The target was a DUF5655 domain-containing protein from Micrococcales.

Target sequence: MSDDVEPWTVERHLAAASAPSAALYERLDAVLRSFGPVRVSVSKTAVTFKGTRRGFAGARPKGDGLVGYLDLMRRLPEDPRIRSAVPYQRNLVVHQFRLLEDADLDDQFVAWLREGYDVGCGAHLQA

Starting binder sequence: NILMDLMIDLAPSKIHTKKEADEFLAWLAKELGQLPPSEEGHELFSQAAFALGEKMRDQEEAQQ

Every structure and outcome described here reflects a prediction model's reading of the interface, and none was measured in a laboratory.

The first variant carried N1->R, and its predicted affinity fell relative to the starting design. Position 1 lay in the loop at the binder's N terminus, where neither asparagine nor arginine kept a lasting contact with the target. Elsewhere, binder P37 came to rest against target R90. These contacts did not explain the decline, and the swap was dropped.

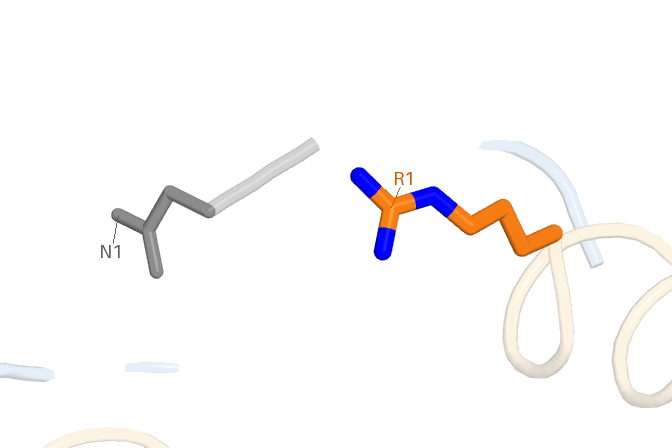
N1->R, with the old binder laid onto the new pose and no target residue near enough to draw; close-ups show the old side chain in gray, the new one in orange and target residues in blue. Dashes in these pictures mark polar contacts in a single prediction; the text follows the consensus of the predictions, so the two can differ.

With L10->F, in the binder's first helix, predicted affinity was essentially unchanged. Neither side chain engaged the target, so the aromatic ring presumably had no partner to exploit. The starting sequence remained the best design so far.

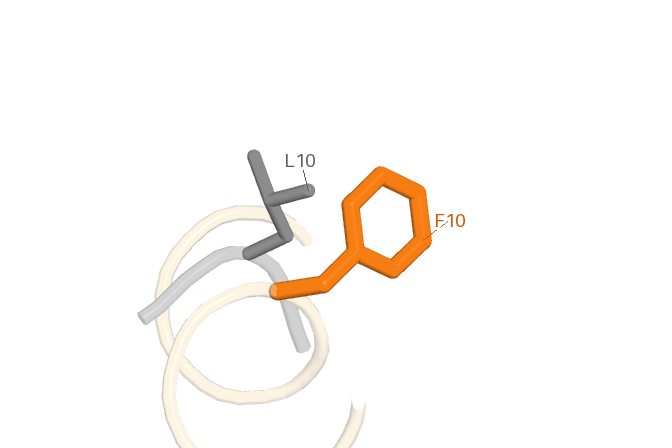
L10->F, with no target residue near enough to draw.

The pair A29->G + R57->I was computed to be unfavorable and was not kept. In the binder's second helix, A29 had rested against target Y88, which glycine only grazed. In the third helix, R57 had donated a hydrogen bond to target Q96 while lying against the similarly charged target R83. Isoleucine removed that repulsion and leaned on target R83 and R98, but could not form the hydrogen bond. Binder E39 also left target R54, although new contacts appeared elsewhere, including binder L25 with target V86. The cost could not be assigned to either swap alone.

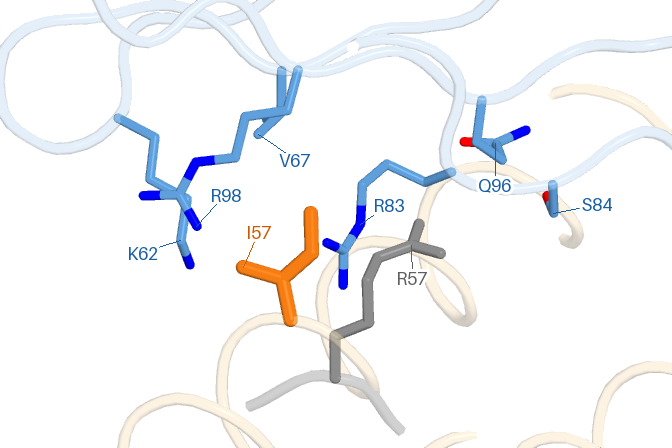
R57->I, shown with target K62, V67, R83, Q96 and R98.

G33->S, in the second helix, was computed to be about neutral. Serine, like glycine, merely brushed target Q89, so its hydroxyl apparently added nothing useful. Binder P37 again met target R90, and the swap was set aside.

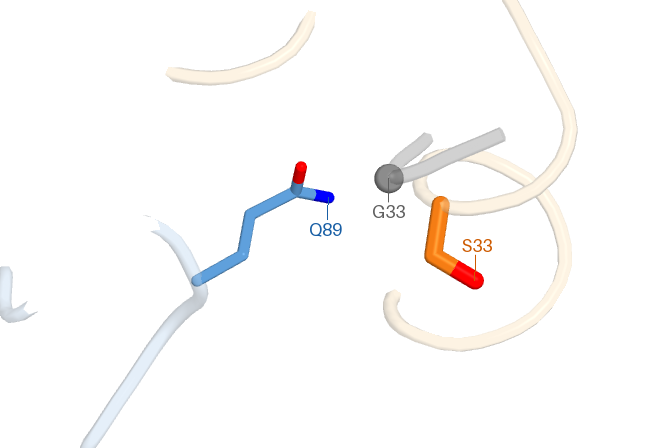
G33->S beside target Q89.

Predicted affinity fell with R57->E. Glutamate replaced the clash of positive charges with salt bridges to target R83 and R98, which would ordinarily be expected to help. However, the hydrogen bond from this position to target Q96 disappeared, as did the one between binder H42 and target R54. Complementary charge was evidently not sufficient here, perhaps because the lost bonds outweighed it, and arginine was retained.

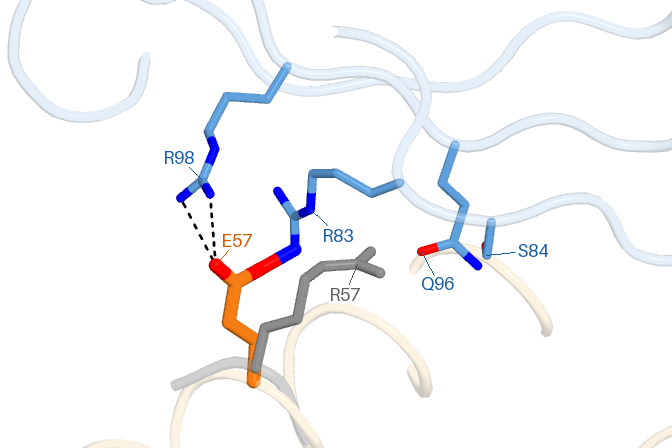
R57->E, shown with target R83, S84, Q96 and R98.

The double swap E54->K + E61->K was computed to be strongly unfavorable. Both glutamates belonged to the third helix: E54 had paired with target K62 and lain against target V67, while E61 had paired with target R98. With lysines in their place, the binder could no longer be positioned reliably on the target. Placing positive charges opposite a basic surface was the likely cause, although the two contributions were not separated. Both glutamates stayed.

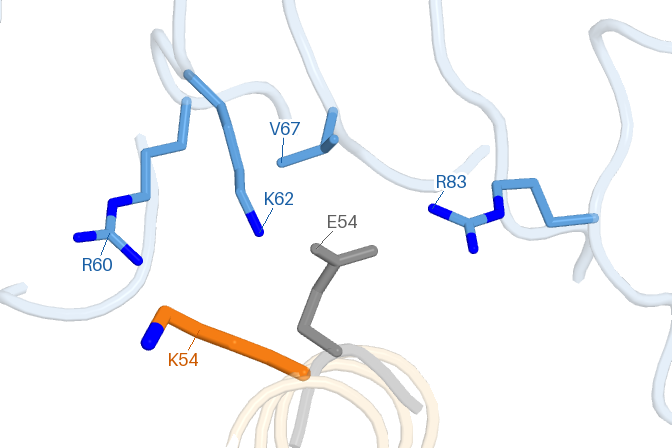
E54->K, shown with target R60, K62, V67 and R83.

H42->N, early in the third helix, left predicted affinity about where it was. Histidine had lain against target R54 and D71 and formed hydrogen bonds with both. The smaller asparagine gave these up and settled against target Y88, while binder L32 lost its hold on that tyrosine. The exchange appeared roughly even, and the starting sequence was still the best design so far.

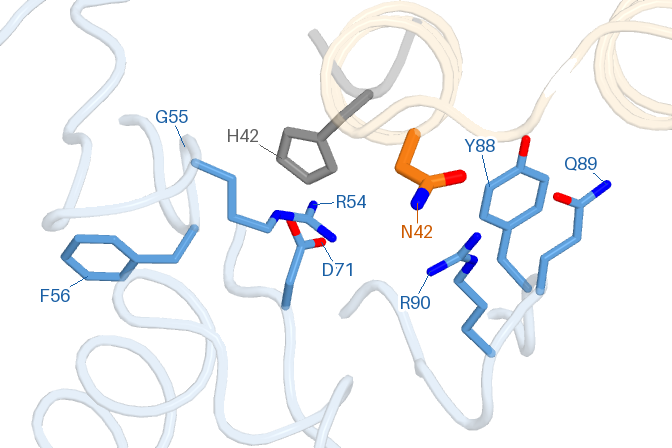
H42->N, shown with target R54, D71, Y88 and Q89.

Predicted affinity fell sharply with F50->V, which was discarded. From the middle of the third helix, the phenylalanine had reached into a site formed by target T45, A46, R60, V67, G68, Y69 and Q96. The valine variant yielded no dependable bound structure. Valine is also hydrophobic, but it is short, branched and less suited to helices, which suggested that the site needed the reach and broad face of the ring.

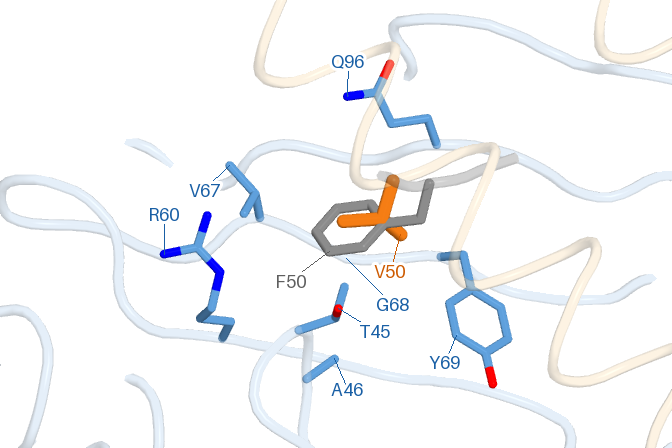
F50->V, shown with target T45, A46, R60, V67, G68, Y69 and Q96.

A29->P was computed to be unfavorable, so alanine remained. Proline made only glancing contact with target Y88, where alanine had sat closely, and binder Q47 lost its hydrogen bond to target T48. Proline and glycine both tend to destabilize helices, and both variants at this position weakened the tyrosine contact. A regular second helix may therefore have helped to present the alanine's methyl group.

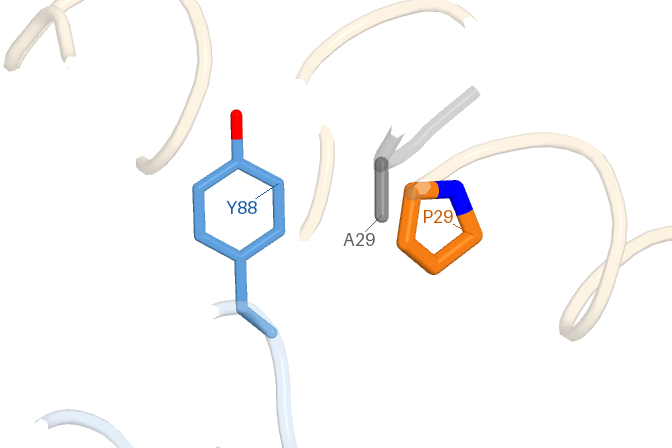
A29->P beside target Y88.

Predicted affinity rose with R57->D, and this variant became the best design so far. Aspartate formed salt bridges with target R83 and R98, lay against R98 and preserved the hydrogen bond to target Q96. Binder A49 lost its backbone hydrogen bond to Q96, but binder L25 and A49 gained contact with target V86, and binder F45 with target P87. The comparison with glutamate was informative, since the two acids differ by only a methylene group. The shorter one apparently held its carboxylate where it could satisfy the arginines and the glutamine together.

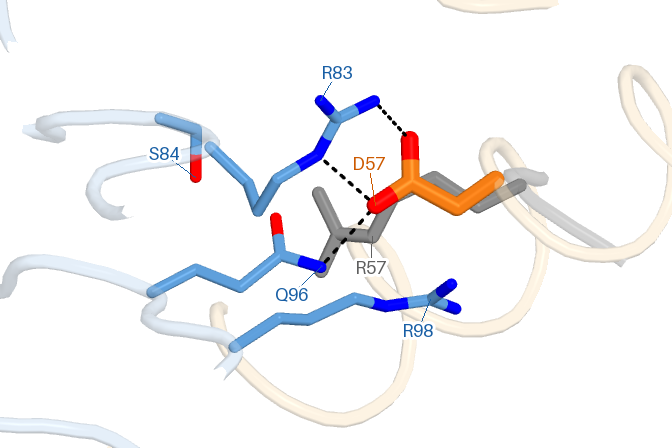
R57->D, shown with target R83, S84, Q96 and R98.

Made on the design carrying D57, H42->N was computed to be strongly unfavorable and was not adopted. Here histidine had formed hydrogen bonds with target R54 and D71 and had also lain against target Y88 and L92. Asparagine offered only a hydrogen bond to target Q89. Binder E39 and E43 found new partners in target R39 and G55, respectively, but the second helix lost the contacts of L25 with target V86 and of A29 and L32 with target Y88. That wider loosening may explain why a previously neutral swap was costly in this background.

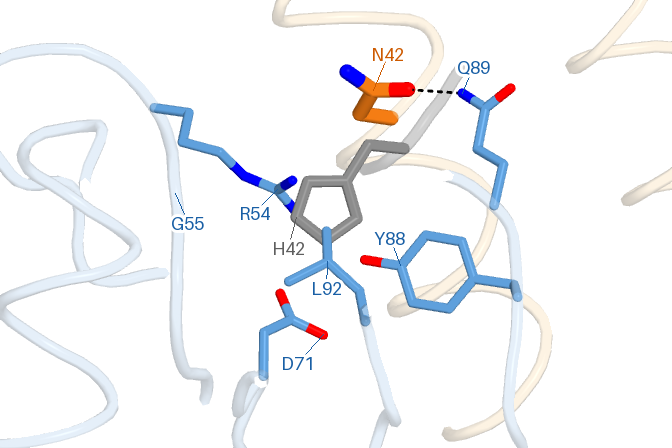
H42->N, shown with target R54, G55, D71, Y88, Q89 and L92.

S46->K produced a large fall in predicted affinity. This third-helix serine had fitted against target Y69 and V94 and formed a hydrogen bond with target D71. Lysine still touched all three, forming a salt bridge with D71 and adding a hydrogen bond to the backbone of target G55. However, binder H42 lost contact with target D71 and L92, and binder A29 with target Y88. The long side chain probably crowded its neighbors in a space better suited to serine, which was kept.

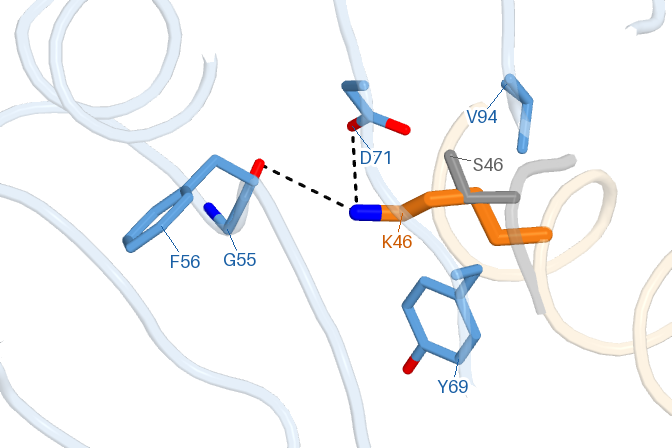
S46->K, shown with target G55, F56, Y69, D71 and V94.

The combination F50->Q + D57->Q was computed to be highly unfavorable, and neither swap was carried forward. No trustworthy binding arrangement emerged. One glutamine replaced the ring lying against target V67, G68 and Y69 with a flexible polar chain, and the other removed the charge that had paired with target R83 and R98. Either loss could have mattered, although the earlier valine variant showed that replacing F50 could by itself unsettle the modelled complex.

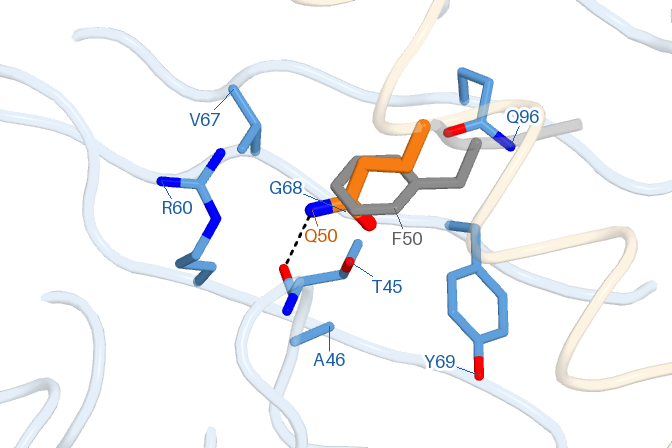
F50->Q, shown with target T45, A46, R60, V67, G68, Y69 and Q96.

With H42->N + Q47->N, predicted affinity rose, making this the best design so far. Binder N42 gave up the histidine's hydrogen bonds but lay against target R54 and Y88, forming a hydrogen bond with the tyrosine. About a turn further along the helix, Q47 had bonded to target T48 and rested on target Y69; the shorter N47 formed hydrogen bonds with both and touched target T45. Binder E39 gained a salt bridge to target R39 and binder E43 a hydrogen bond to target S41, while the contacts of binder A29 with target Y88 and binder F45 with target P87 lapsed. Because H42->N alone had fared so poorly in the same background, Q47->N made the difference, possibly by seating this end of the helix more closely. Whether it would have helped alongside histidine was not tested.

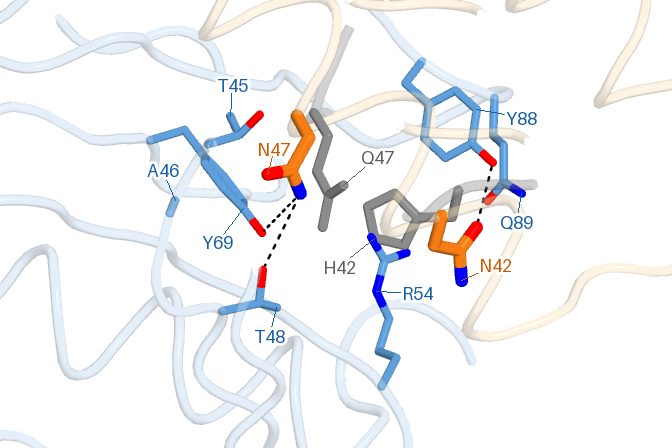
H42->N + Q47->N, shown with target T45, T48, R54, Y69, Y88 and Q89.

Predicted affinity dropped steeply with E54->Q + D58->E, and the pair was rejected. Both original acids had formed salt bridges with target K62 and R98, and E54 had also bonded to target Q96. The neutral Q54 retained only the contact with target V67, while E58, despite keeping its charge, scarcely reached target K62. Binder E61 picked up that lysine, but binder E39, S46 and N47 each lost a contact. Although chemically conservative, the swaps together seemed to dismantle a network dependent on charge and geometry; their individual shares remained unknown.

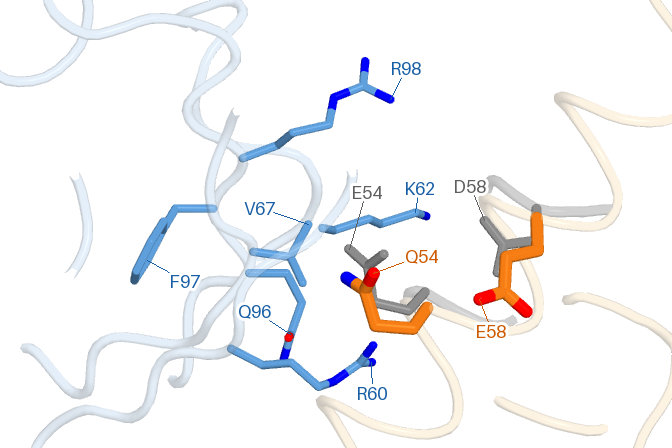
E54->Q + D58->E, shown with target R60, K62, V67, Q96 and R98.

N42->D was computed to be favorable and was kept. Aspartate, nearly identical to asparagine in shape, preserved the contacts with target R54 and Y88, including the hydrogen bond to the tyrosine, and added a salt bridge to R54. Binder A29 returned to target Y88 and gained a backbone hydrogen bond to target Q89, while binder F45 recovered target P87. The benefit plausibly came from adding a complementary charge to a side chain that already fitted.

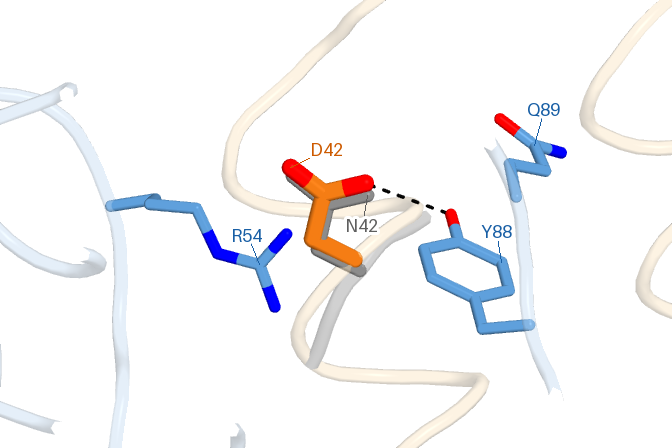
N42->D, shown with target R54, Y88 and Q89.

This variant was the best design overall. It differed from the start by H42->D + Q47->N + R57->D, had a much higher predicted affinity, and formed a confidently modelled interface.

Final binder sequence: NILMDLMIDLAPSKIHTKKEADEFLAWLAKELGQLPPSEEGDELFSNAAFALGEKMDDQEEAQQ

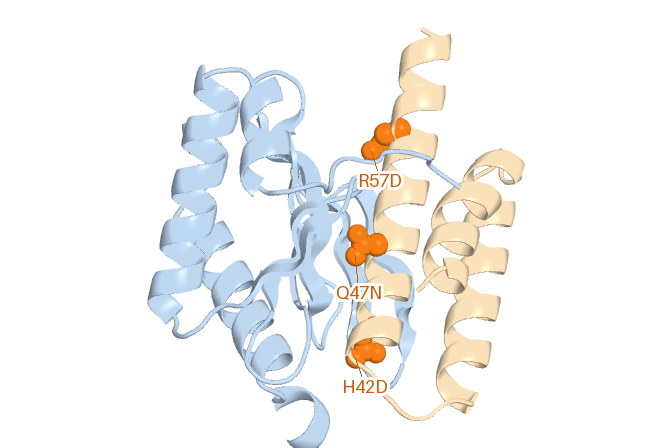
The whole final complex, with the target in pale blue, the binder in pale orange and the side chains that differ from the start as orange spheres.

Taken together, the predictions favored a binder whose third helix lay across the target's strands, with a nonpolar center and acidic flanks. At the center they favored the aromatic ring of binder F50 against target V67, G68 and Y69, a small serine at 46, and asparagine at 47 bonded to target T48 and Y69. Binder F45 and A49, with L25, A29 and L32 from the second helix, covered the patch formed by target V86, P87, Y88 and V94, although of these only position 29 was varied. On one flank, the preferred arrangement was binder E54, D57, D58 and E61 facing target K62, R83 and R98, with aspartate rather than glutamate at 57. On the other, it was aspartate at 42 facing target R54 and Y88, in the presence of N47 and supported by binder E39 and E43.

The predictions argued against replacing the ring at 50 with a small or polar group, placing a long side chain at 46, introducing helix-breaking residues at 29, and reversing or weakening the acidic cluster. Swaps with little or no target contact, at 1, 10 and 33, brought no predicted gain. Above all, the favored side chains matched the target in length as well as charge, since a new salt bridge accompanied a rise in predicted affinity only when the surrounding contacts were largely preserved.